Engineer: The target is a surface-adhesin E family protein from the Acinetobacter calcoaceticus/baumannii complex: MNMKFKLLFLLTLTIFINQSIFANMKVLMHSDEKQDTHVLKNTITQVKSNIKRYWLETRYKEDVEYQNTIVYKKGQYTKELYESNCQQNTYKNLVRIVYNEDNTVQDSFTRTDKEIVVKHVVPESNGEEVQNYVCKN

The starting design is a 94-residue minibinder: SMKEKTKSIIEEIKEAMSDDESGAETYIELIKKLLEIAKDNPEYKSDLKSALEIAEVIEDLGDEESDESEEEIAEALSDLRQALFVIKKKYVDN

What does the site look like?

Analyst: The target's strands present nonpolar and aromatic residues, including Y66, V71, Y72, V98 and F109, alongside polar Q106 and charged D107 and R111. Its K114 and E115 lie in a helix. All structures and outcomes here are inferred by computation, not measured. The starting design has no reliable placement on the target.

Engineer: What does S22->A + K88->E do to the binder?

Analyst: It is expected to reduce affinity. A loop loses a hydroxyl and a helix 4 charge is reversed, but the binder remains unplaced, so contacts offer no explanation.

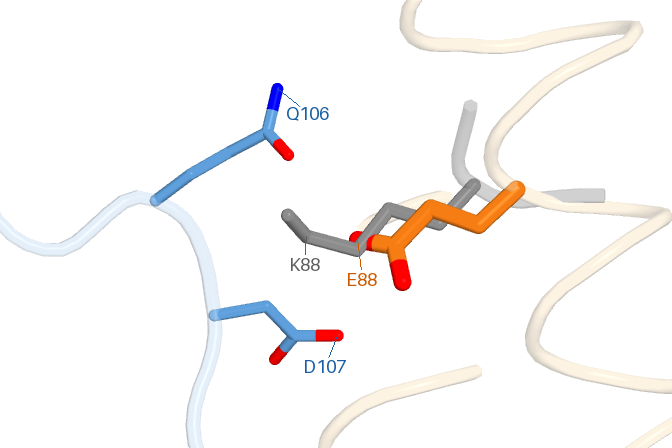
K88->E near target Q106 and D107, with the old side chain gray, the new one orange and target residues blue. Throughout, dashed lines are the polar contacts of just the one model drawn; the text counts only contacts that most of the models share.

Engineer: And A74->I?

Analyst: The calculation disfavors it. Helix 4 gains a branched hydrophobic side chain, and no dependable binding mode emerges.

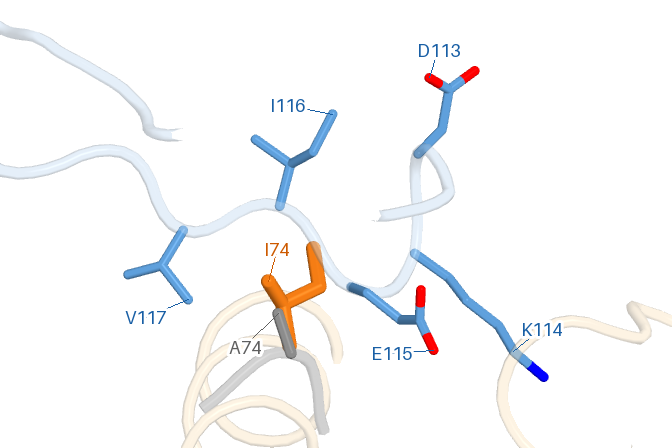
A74->I beside target D113 through V117.

Engineer: What about A74->E?

Analyst: That is disfavored too, with placement still uncertain. Both replacements are larger than alanine, so room may be limited, though no contacts confirm it.

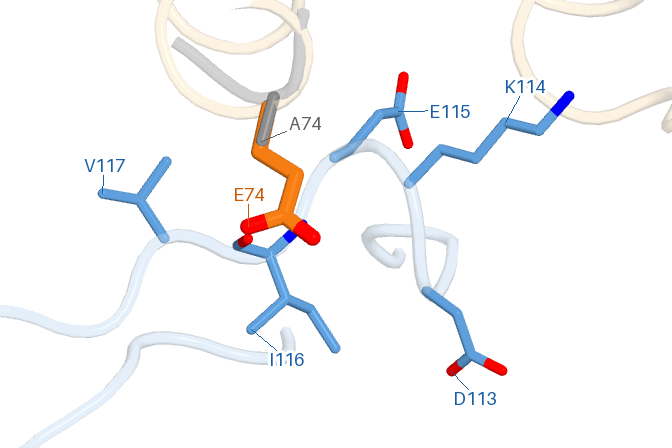
A74->E beside target D113 through V117.

Engineer: How does R81->N fare?

Analyst: Lower affinity is expected. A short, neutral amide replaces a long, positive side chain on helix 4, leaving the binding mode unresolved.

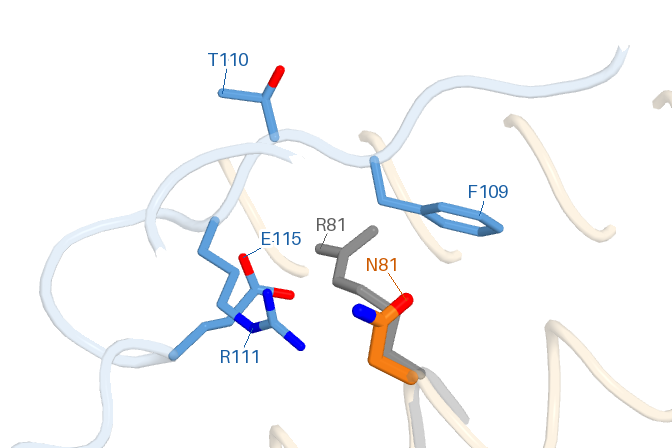
R81->N with target F109, T110, R111 and E115.

Engineer: And D20->F + A74->F?

Analyst: The pair is disfavored. Aromatic rings in the loop and helix 4 produce no credible interface, and their effects cannot be separated.

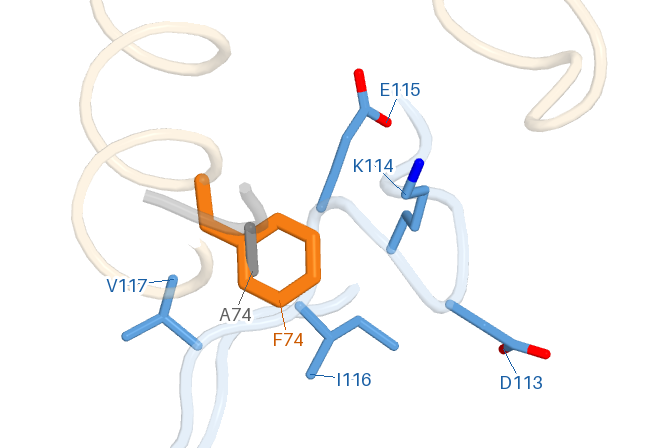
A74->F beside target D113 through V117.

Engineer: What comes of K14->M + V86->G?

Analyst: Affinity is expected to fall, so the start remains the running best. Helix 1 loses a charge and glycine may loosen helix 4, but there is no trustworthy complex to interpret.

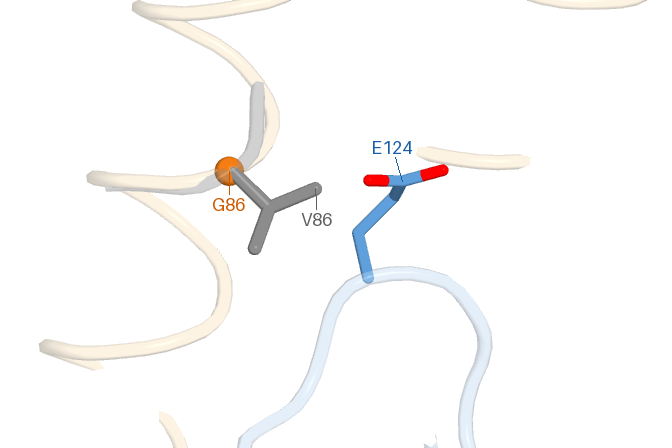
V86->G near target E124, with the old binder laid onto the new pose.

Engineer: What about S78->N?

Analyst: It is expected to enhance affinity greatly and becomes the running best. The previously unplaced binder now docks, with N78 on helix 4 hydrogen bonding to target R111 and the backbone of target E115. Asparagine reaches farther than serine, and its amide has separate donor and acceptor groups, which plausibly lets it bridge these partners.

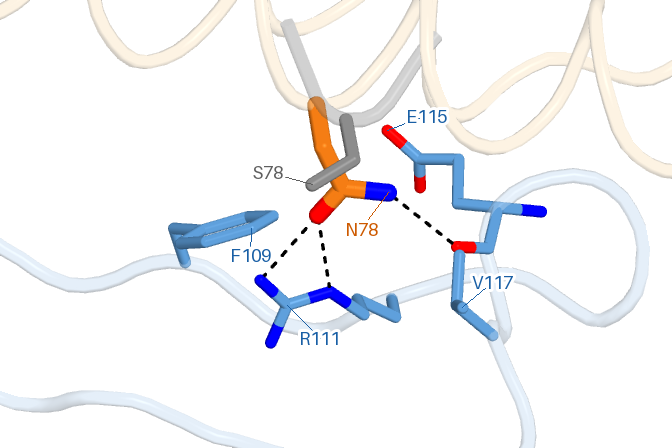
S78->N with target F109, R111, E115 and V117.

Engineer: On that design, what does R81->S + Q82->I do?

Analyst: The calculation strongly disfavors it. Binder R81 lay against target F109 and formed a salt bridge with target E115, while binder Q82 only grazed target Y66 and R96. After these helix 4 edits, reliable docking disappears. Shortening R81 seems the likelier cause, although this step does not isolate it.

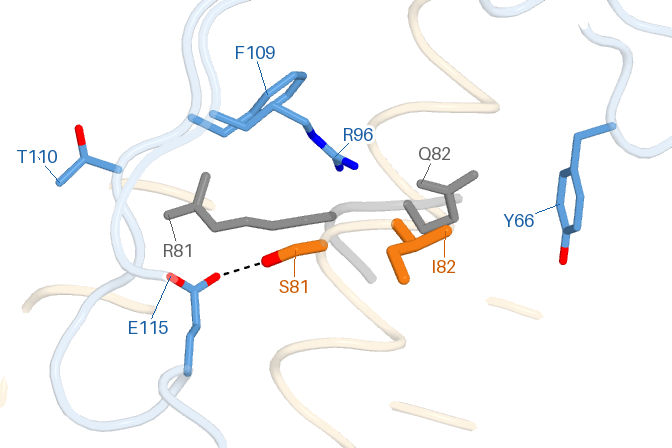
R81->S + Q82->I with target Y66, R96, F109 and E115.

Engineer: And K89->A?

Analyst: This edit is favored and carried forward. On helix 4, lysine rested on target V71 and hydrogen bonded to its backbone and to target Q106. Alanine keeps only the V71 packing, while binder K88 gains a hydrogen bond to the target's Q106 backbone. A methyl group may fit this nonpolar spot without the cost of confining a flexible, charged chain.

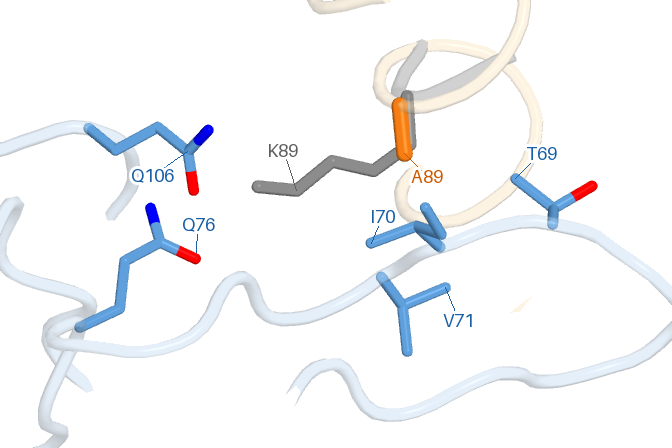
K89->A with target T69, I70, V71 and Q106.

Engineer: How about E59->D + A89->K?

Analyst: It is expected to reduce affinity. Lysine recovers its hydrogen bonds, but binder F85 leaves target V98, and binder K88 and N94 lose their bonds to the target backbone at Q106 and I70. Position 59 on helix 3 has no lasting contact either way, so the returning lysine is probably responsible.

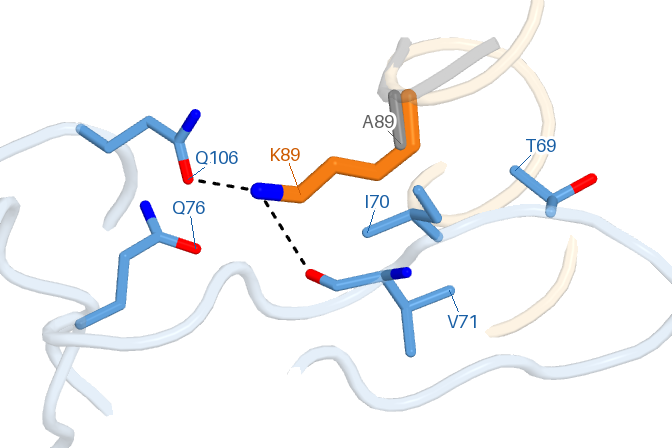
A89->K with target T69, I70, V71 and Q106.

Engineer: What does F85->M do?

Analyst: The calculation disfavors it. The helix 4 phenylalanine nestled against target V71, Y72, V98 and D107, whereas methionine meets Y66 and V71. Binder K14 and K88 lose hydrogen bonds to the target backbone, though the binder's S22 backbone gains one to target K114. A broad, rigid ring likely fills this patch better than a flexible chain.

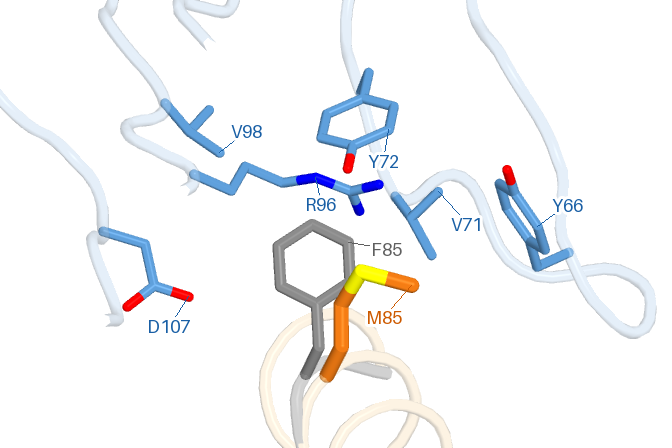
F85->M with target Y66, V71, Y72, V98 and D107.

Engineer: And E70->K + Q82->M?

Analyst: Predicted affinity is about unchanged, and neither helix 4 edit is kept. Position 70 makes no persistent contact with either charge, and methionine leans on target Y66 as glutamine does in the running best. Binder F85 and N94 lose their contacts with target V98 and I70, at little apparent cost.

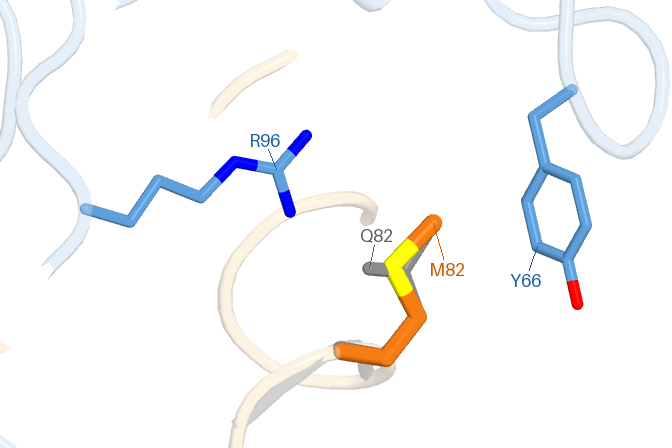
Q82->M with target Y66 and R96.

Engineer: What about D20->N + E75->A?

Analyst: The calculation is indifferent, so the running best stands. Binder loop residue 20 settles closer to target T112, while position 75 on helix 4 gives up a faint contact with target V117. New hydrogen bonds to target T110 and K114 may be offset by binder F85 slipping off target V98.

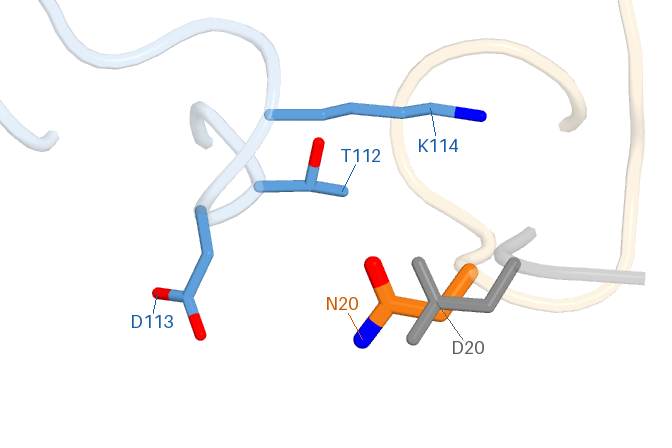
D20->N with target T112, D113 and K114.

Engineer: And Q82->M alone?

Analyst: Little change in affinity is expected, and glutamine stays. Both side chains lie against target Y66, suggesting that their similar length matters more there than their polarity.

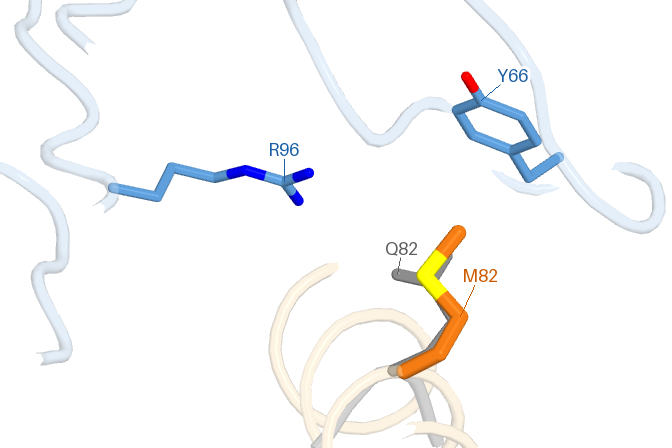
Q82->M beside target Y66 and R96.

Engineer: How does S8->E + D93->L fare?

Analyst: The pair is expected to enhance affinity and joins the running best. Position 8 on helix 1 stays clear of the target. Leucine, near the end of helix 4, contacts target Q106 as aspartate did, and binder K88 gains a salt bridge with target D107. Leucine may be easier to bury and may steady the helix, but neither edit can take sole credit.

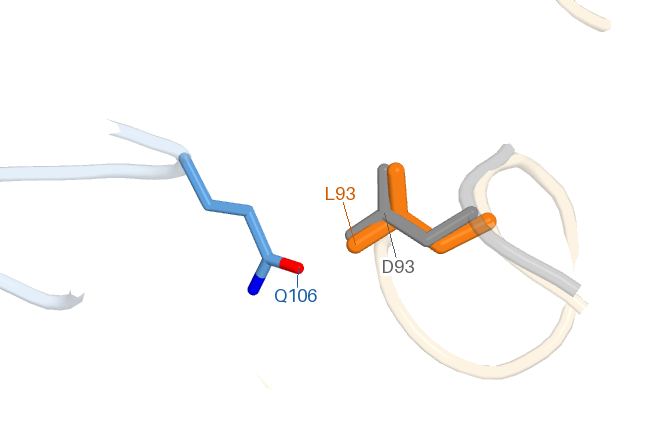
D93->L with target Q106.

Engineer: What about S69->A + R81->H?

Analyst: The calculation favors this step, and both helix 4 edits are kept. Position 69 has no stable contact before or after. Histidine preserves the packing against target F109 and replaces the salt bridge to target E115 with a hydrogen bond. The backbones of binder M17 and D19 now bond to target K114, and binder E75 rests on target V117. A compact polar ring might allow closer seating, although A69 could also contribute.

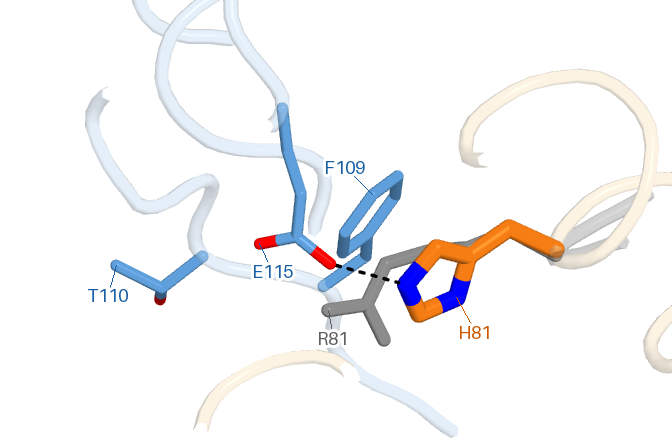
R81->H with target F109, T110 and E115.

Engineer: And K14->Y + S18->H?

Analyst: A large drop in affinity is expected. On helix 1, K14 formed a salt bridge with target D107 and a hydrogen bond to the target's S108 backbone, and tyrosine trades these for contact with target F109. Binder S18 only brushed the surface, whereas histidine bonds to the target's T110 backbone and meets its T112. Binder D19 also loses its bond to target K114. The new contacts probably cannot replace the lysine's charge pairing, but either edit could be at fault.

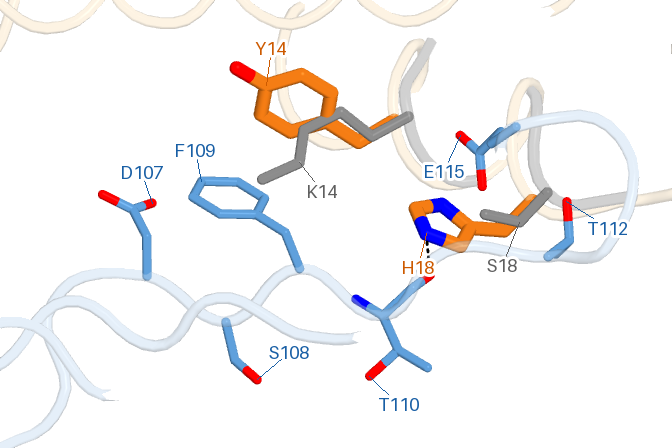
K14->Y + S18->H with target D107, S108, F109, T110 and T112.

Engineer: Which design is best overall?

Analyst: The one carrying S8->E + S69->A + S78->N + R81->H + K89->A + D93->L. It is strongly favored over the start and has a confidently predicted interface. Its sequence is: SMKEKTKEIIEEIKEAMSDDESGAETYIELIKKLLEIAKDNPEYKSDLKSALEIAEVIEDLGDEESDEAEEEIAEALNDLHQALFVIKAKYVLN

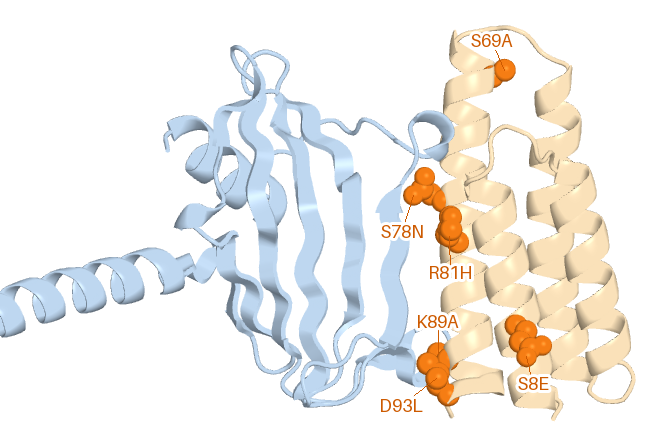
The final complex, with the target pale blue, the binder pale orange and side chains that differ from the start as orange spheres.

Engineer: So what does this target want from a binder?

Analyst: The predictions favor an interface carried by helix 4 and supported by helix 1. At the polar end, they favor asparagine at binder position 78, linking target R111 and the E115 backbone. Binder position 81 suits a side chain that both covers target F109 and bonds to target E115, as histidine and arginine do.

On the nonpolar patch, they favor an aromatic ring at binder 85 against target V71, Y72 and V98, with a small alanine at 89. Binder V86 and L93 extend the packing to target Y66 and Q106. Positive side chains at binder 14 and 88 pair with target D107, while the binder backbone at 17 and 19 holds target K114.

The calculation disfavors enlarging binder A74, short polar residues at 81, methionine at 85 and lysine at 89. Replacing binder K14 or K88 also looks costly, though that evidence comes from paired edits. Extra hydrogen bonds alone do not ensure higher predicted affinity, especially when they come at the expense of nonpolar packing or the charge pairing with target D107.